# Side-chain swaps in a minibinder for an Apioideae protein

The target is a bifunctional inhibitor/plant lipid transfer protein/seed storage helical domain-containing protein from Apioideae.

Target sequence: MMMVFLSVFSTRAVVGVVDYNSCLSQLIPCMSYLFDGTPNPGDECCAAAQALDNMAMASVSDKSEFCSCIKKFAVTPPTDFNRAYQLPILCKLKTPISRDIDC

Starting binder: NEEIKRKKFLIRLKLTNDFKSFFLKSLEKGKSSKESIIRMFAFFMILSDNTLDNLDELPEEERPYVIKDVESSYKELYEKREKYLKN

The two are predicted to dock like this:
């Protein structure tokens, strides 16, 4: 009974589960902003980020995964770029993501 | 269990291939700075290494096809990167 309830509860409770690798893939529309120096993320990029942000509202764990996904872009190229940290501001995301926040 | 592992791996592979497509488009357009192209190739290498480091998520018989695909992509992108940087 407890295992069945936990399985069912976990499935339903995580309807907005943010998977780290899927998050990176869904943010492909943001690549021009992140890598090519365009001044703004654009509508497709922000729509994707906002969809992930809405899913992240489901739990602390989902917020942590979304935060980690965004930070990967901030630290992955050979040089440190603040563009990924500006994405939450420019796309008006609700999840707190910044350089100083531990995901 | 094995099907869950395989699905996780396919997400890694999809990410690598989607980024390759973005990078190829950037190379074709010719509007990216050399610095941007260097960063894109570096990120592709990270995604490729992540894919190859997790081959145990795939059945053994599928692994050689992925290895060949990643190696072919690396050679293609490296050559195009070098050509771009020389101009």
């Amino acid at each position: 009974m407890m295992m069945v309830f936990l399985s069912v509860f976990s499935t339903r409770a995580v309807v907005g589960v943010v998977d780290y690798n899927s998050c990176l893939s869904q943010l492909i529309p943001c690549m021009s902003y992140l890598f090519d120096g365009t001044p703004n993320p654009g509508d497709e990029c922000c729509a994707a980020a906002q969809a992930l942000d809405n899913m992240a509202m489901a739990s602390v764990s989902d917020k942590s995964e979304f935060c980690s996904c965004i930070k990967k872009f901030a630290v992955t190229p050979p040089t440190d770029f603040n563009r990924a940290y500006q994405l939450p501001i420019l796309c008006k995301l609700k999840t707190p993501i910044s350089r100083d926040i531990d995901c | 269990n094995e099907e869950i592992k395989r699905k996780k791996f396919l997400i890694r592979l999809k990410l690598t291939n989607d980024f390759k497509s973005f990078f190829l488009k950037s190379l074709e357009k010719g509007k990216s700075s050399k610095e941007s192209i260097i960063r894109m190739f570096a990120f592709f290498m990270i995604l490729s290494d992540n894919t190859l480091d997790n081959l145990d998520e795939l059945p053994e018989e599928e692994r050689p096809y992925v290895i060949k695909d990643v190696e072919s992509s690396y050679k293609e992108l490296y050559e195009k990167r070098e050509k771009y940087l020389k101009n």

Every structure and binding outcome here comes from computational prediction, and none is measured.

## 1. M40R

If M40R is tested, it is predicted to come out far behind the starting design. The binder's M40 lies against target F35 and D36, whereas the arginine variant has no reliable binding position. Although arginine could pair with aspartate, its charge probably suits the neighbouring aromatic surface poorly.

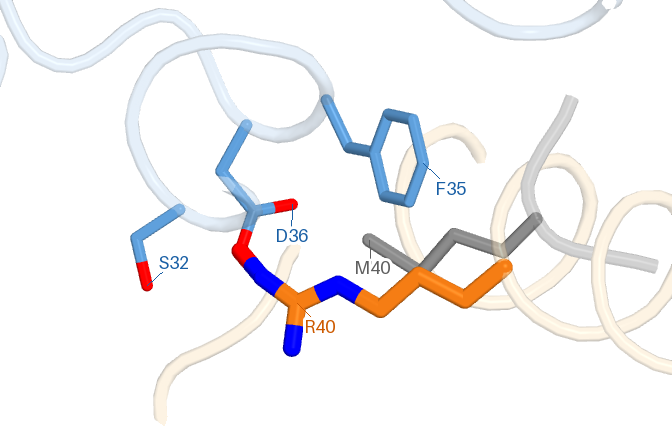
M40R beside target S32, F35 and D36, with the old side chain gray, the new one orange and target residues blue. These views use one predicted model apiece and draw its polar contacts as dashes; a bond that most other predictions lack is treated as absent in the text.

## 2. F43Y

Modelling says F43Y greatly weakens the interface. In the binder's second helix, tyrosine keeps target F35 and F73 but trades T76 for K72. Farther away, binder D18 loses its hydrogen bond to target S25. The added hydroxyl may be hard to accommodate in this largely nonpolar spot.

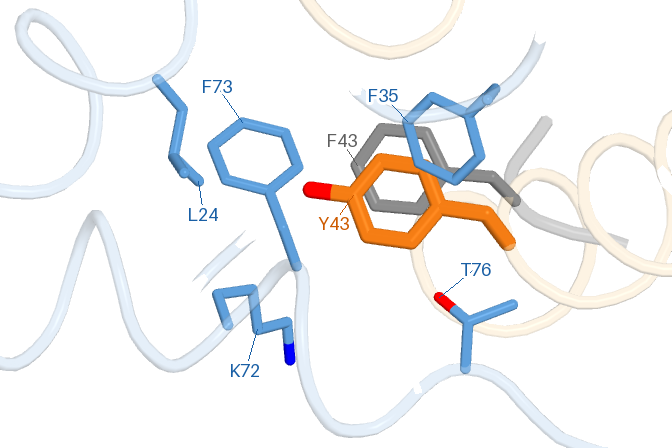
F43Y among target F35, K72, F73 and T76.

## 3. F22I/R39L/M40R

Should F22I/R39L/M40R be made, predicted recognition will deteriorate sharply. No dependable complex emerges. The swaps remove the ring against target M31 and S32 and the hydrogen bond to target F35's backbone, though M40R alone could account for the result.

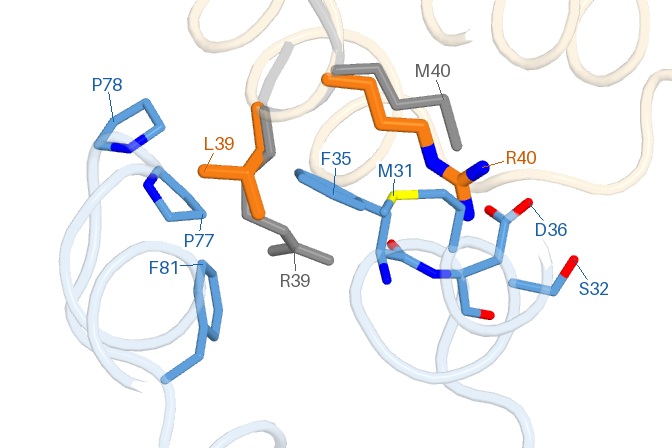
R39L/M40R, laid onto the earlier pose, near target F35, D36, P78 and F81.

## 4. L15Y/F22L/S26D

If L15Y/F22L/S26D is tested, it is expected to trail the starting design badly. The binder's placement becomes uncertain. Its L15 and F22 normally cover target L24, S25, M31 and S32, and the new aspartate might repel target D36, but these effects cannot be separated here.

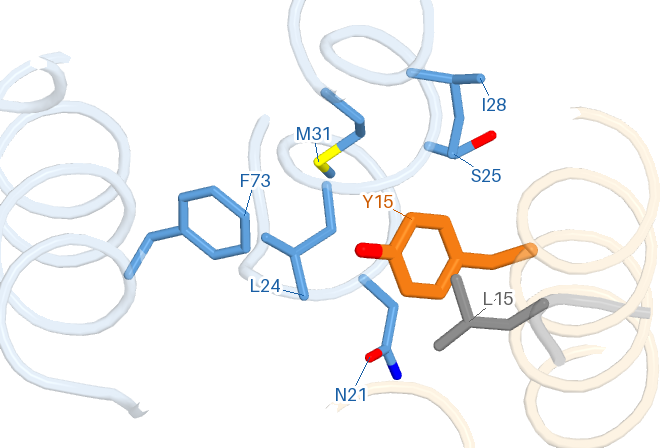
L15Y near target L24, S25, I28 and M31.

## 5. L15P

Modelling says L15P severely weakens the interface. Leucine rests on target L24 and S25, while the proline variant finds no convincing fit. Proline lacks a backbone NH, so it probably disrupts the binder's first helix as well as shortening the side chain.

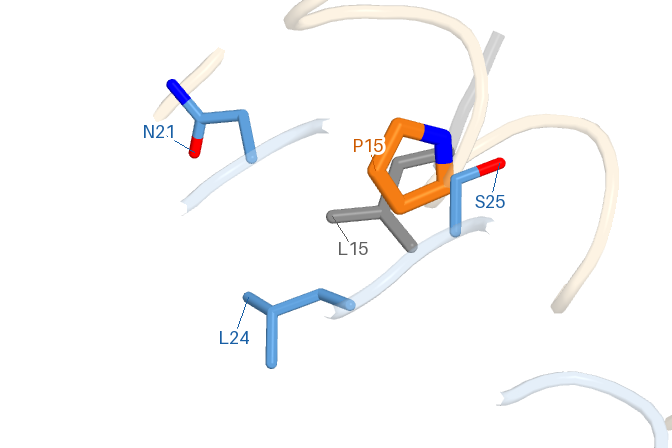
L15P, laid onto the earlier pose, beside target N21, L24 and S25.

## 6. F19I

Should F19I be made, recognition is expected to fall steeply. Phenylalanine contacts target M31 and F35, whereas isoleucine contacts I28 and M31, and binder F22 also loses target S32. Greasiness alone seems insufficient: the ring's reach to F35 probably matters.

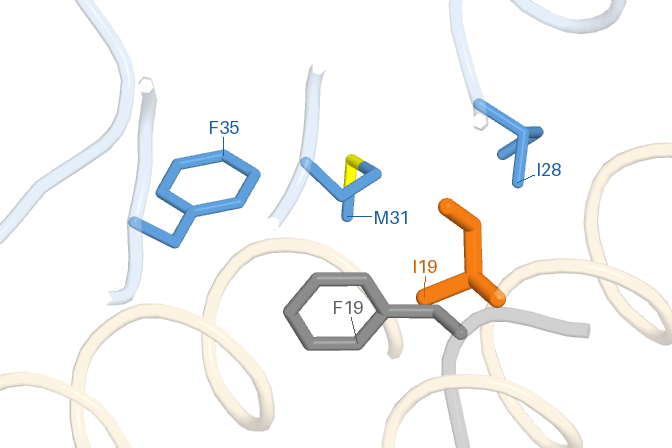
F19I with target I28, M31 and F35.

## 7. F19V/S36Y/M40Y

If F19V/S36Y/M40Y is tested, it is predicted to finish well behind the starting design. The complex cannot be modelled with confidence. All three original residues engage target F35, and binder S36 also hydrogen-bonds to target D36. Valine may leave a gap while the tyrosines crowd the site.

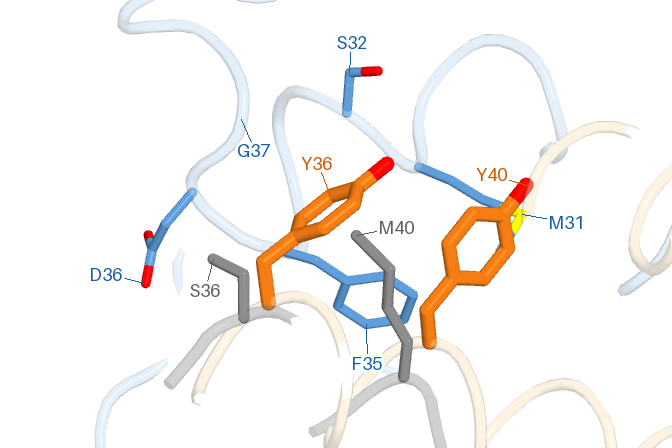
S36Y/M40Y around target F35 and D36.

## 8. L15R

Modelling says L15R makes the interface much weaker. Arginine keeps target S25 but loses L24, and the binder shifts. New contacts form elsewhere, yet binder D18 leaves target S25 and I28. A charged group seems a poor substitute beside this nonpolar patch.

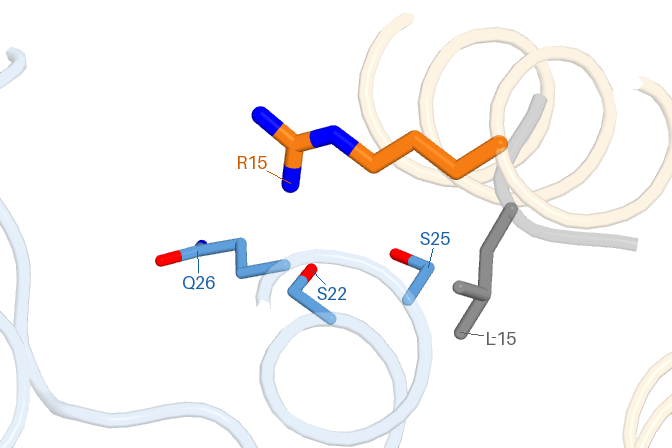
L15R near target S22, S25 and Q26, with the old binder laid onto the new pose.

## 9. S26V

Should S26V be made, predicted recognition will improve. Serine only grazes target D36, and valine makes no lasting contact. Binder L15 gains target N21 while binder F43 loses target T76, which does not clearly explain the benefit. S26V is carried forward in the best design so far.

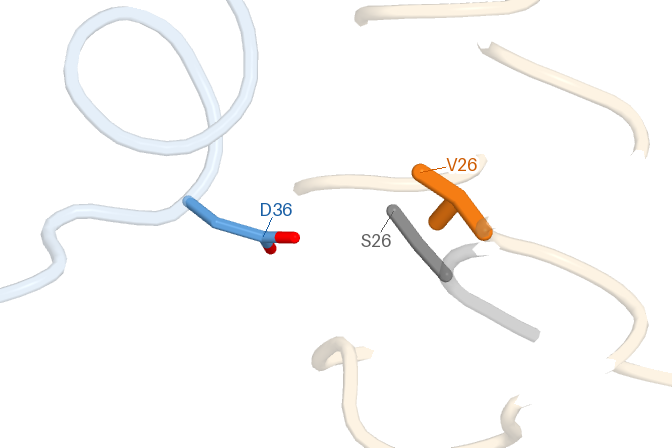
S26V near target D36.

## 10. K14H

If K14H is tested, it is expected to land far behind the best design so far. The binder's lysine merely brushes target S25, yet histidine leaves no trustworthy complex. The contacts do not explain this, although histidine is generally less favorable in helices.

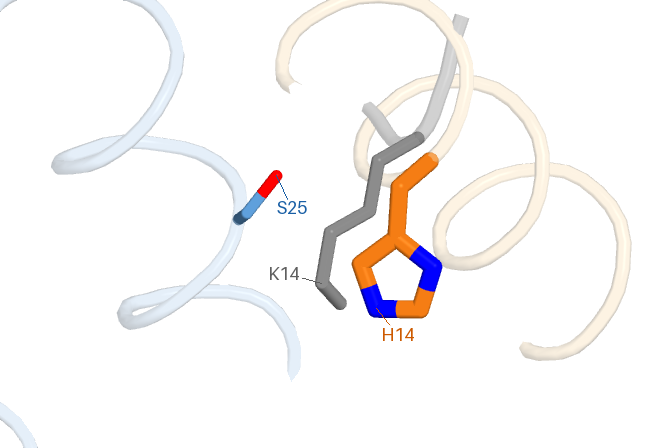
K14H, laid onto the earlier pose, near target S25.

## 11. F22L

Modelling says F22L substantially weakens the interface. The binder's ring covers target M31 and S32, and with leucine the binding position is unresolved. This isolates a swap from variant 4 and suggests that the site needs a broad, flat side chain.

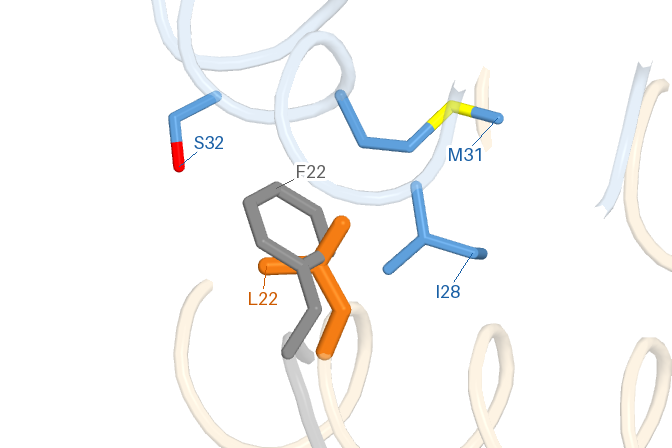
F22L beside target I28, M31 and S32.

## 12. I11A

Should I11A be made, recognition is predicted to improve. Isoleucine presses on target N21 and S22, while alanine only skims them and D19. This polar edge may prefer less hydrophobic bulk, and alanine also favors helices. I11A joins S26V in the best design so far.

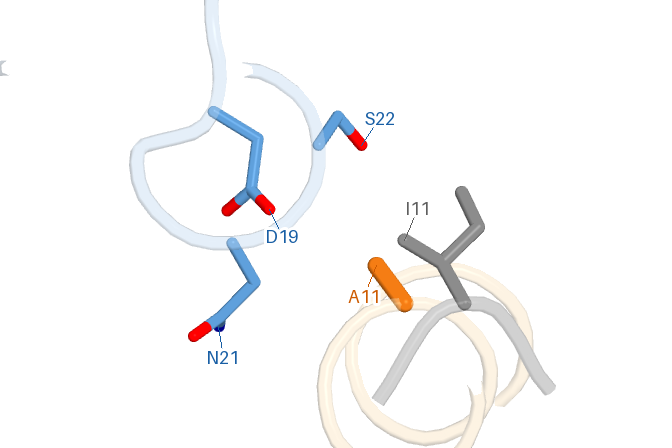
I11A near target D19, N21 and S22.

## 13. L15F/D18E/E82D

If L15F/D18E/E82D is tested, it is predicted to come out ahead of the best design so far. The binder repositions, and F15 leaves target N21, keeps L24 and reaches I28, M31 and F73. The longer E18 retains target I28 and hydrogen-bonds to S25, while binder R12 gains a hydrogen bond to target N21. Binder position 82 stays off the interface.

Fuller nonpolar packing and the new hydrogen bonds plausibly help, but no swap can be credited alone. All three are kept.

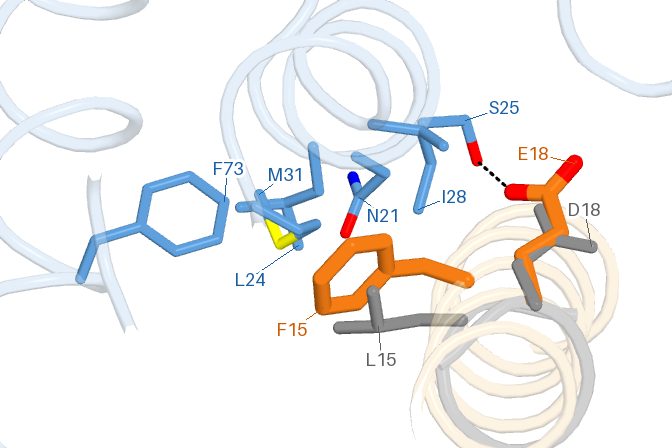
L15F/D18E with target L24, S25, I28, M31 and F73.

## 14. K7N/F19M/F43L

Modelling says K7N/F19M/F43L leaves the interface far weaker. No credible binding arrangement remains. Binder K7 has no regular target partner, so the likelier cause is removing both rings from target F35, one of which also covers F73, V75 and T76.

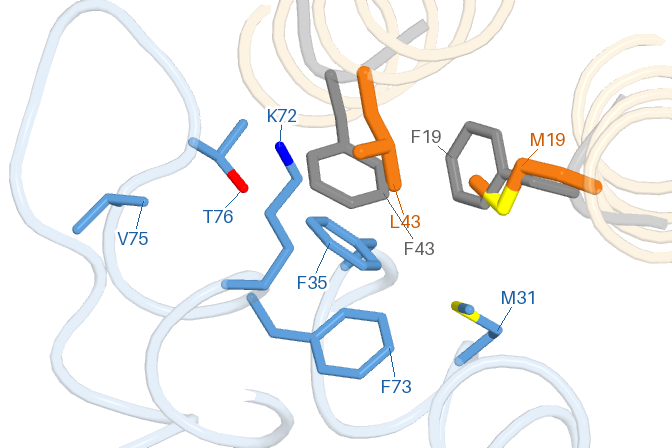
F19M/F43L among target M31, F35, F73, V75 and T76.

## 15. E71K

Should E71K be made, predicted recognition will continue about unaltered. Neither side chain, in the binder's third helix, holds a contact with the target, which probably explains why charge reversal is tolerated. The swap is not kept.

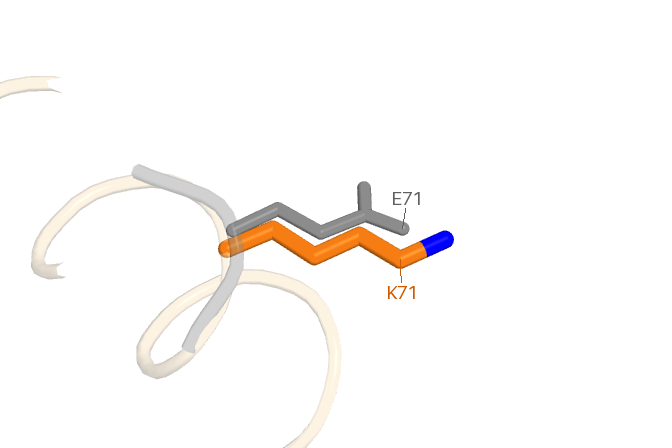
E71K, with no target residue close enough to draw.

## 16. R39K/M40I/L77I

If R39K/M40I/L77I is tested, it is expected to fall well short of the best design so far. Lysine loses arginine's hydrogen bond to the target F35 backbone and trades F81 for P78. Isoleucine keeps target F35 but loses D36. Binder position 77 is outside the interface, so these losses are the likelier cause.

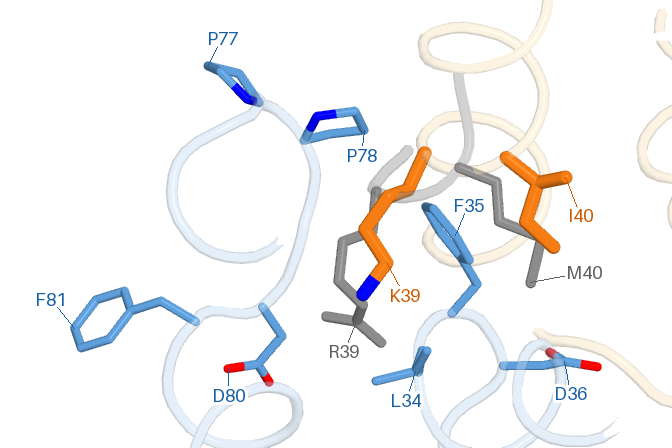
R39K/M40I near target F35, D36, P78 and F81.

## 17. K14P/V26T/R39A

Modelling says K14P/V26T/R39A greatly weakens the interface. Alanine gives up the backbone hydrogen bond and firm packing at target F35, along with F81. Binder positions 14 and 26 remain marginal contacts, but A11 and R12 lose their packing and hydrogen bond, respectively, at target N21. Arginine's removal and a proline-distorted helix could both contribute.

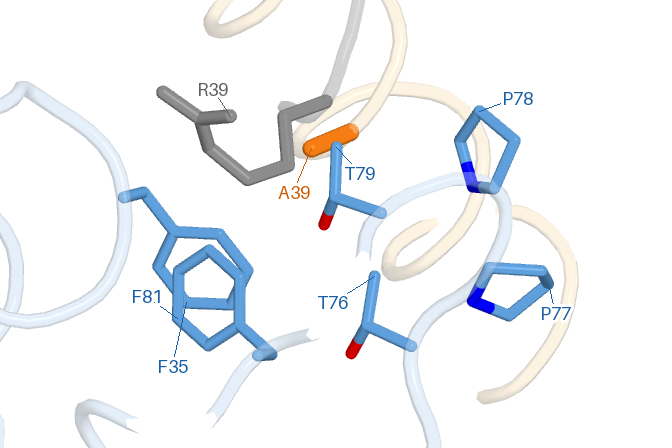
R39A near target F35, P78 and F81.

## What this target wants from a binder

The best design overall is variant 13, carrying I11A/L15F/D18E/S26V/E82D. It is predicted to bind far better than the start, with a confidently modelled interface.

Final binder: NEEIKRKKFLARLKFTNEFKSFFLKVLEKGKSSKESIIRMFAFFMILSDNTLDNLDELPEEERPYVIKDVESSYKELYEKRDKYLKN

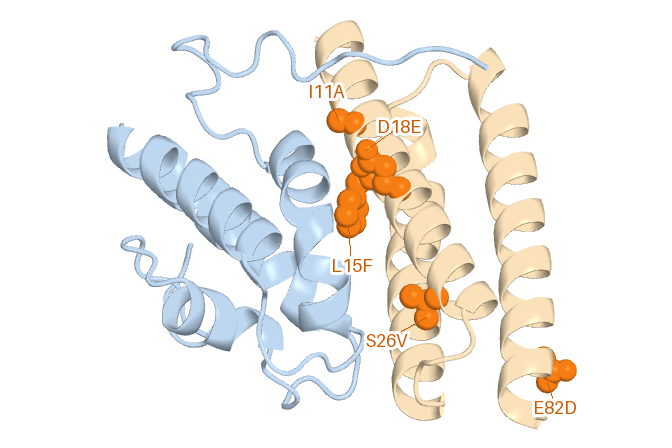
The final complex, with the target pale blue, the binder pale orange and changed side chains as orange spheres.

The predictions favor a nonpolar, aromatic core. Binder F19, F22 and F43 cover target M31, F35 and F73, with binder M40 also against F35. Binder F15 extends this surface to target L24 and I28, though its benefit is seen only alongside other swaps.

Around that core, the favored design supplies hydrogen bonds: binder R12 to target N21, E18 to target S25, S32 and S36 to target D36, and R39 to the target F35 backbone. The case for R39 rests on combined swaps, and R12 and S32 are never varied. At the binder's edges, the predictions prefer a small alanine at 11, valine over serine at 26 and lysine over histidine at 14.

They disfavor replacing the rings at binder 19 or 22 with aliphatic side chains, adding a hydroxyl at 43, putting arginine at 15 or 40, and introducing proline into the first helix.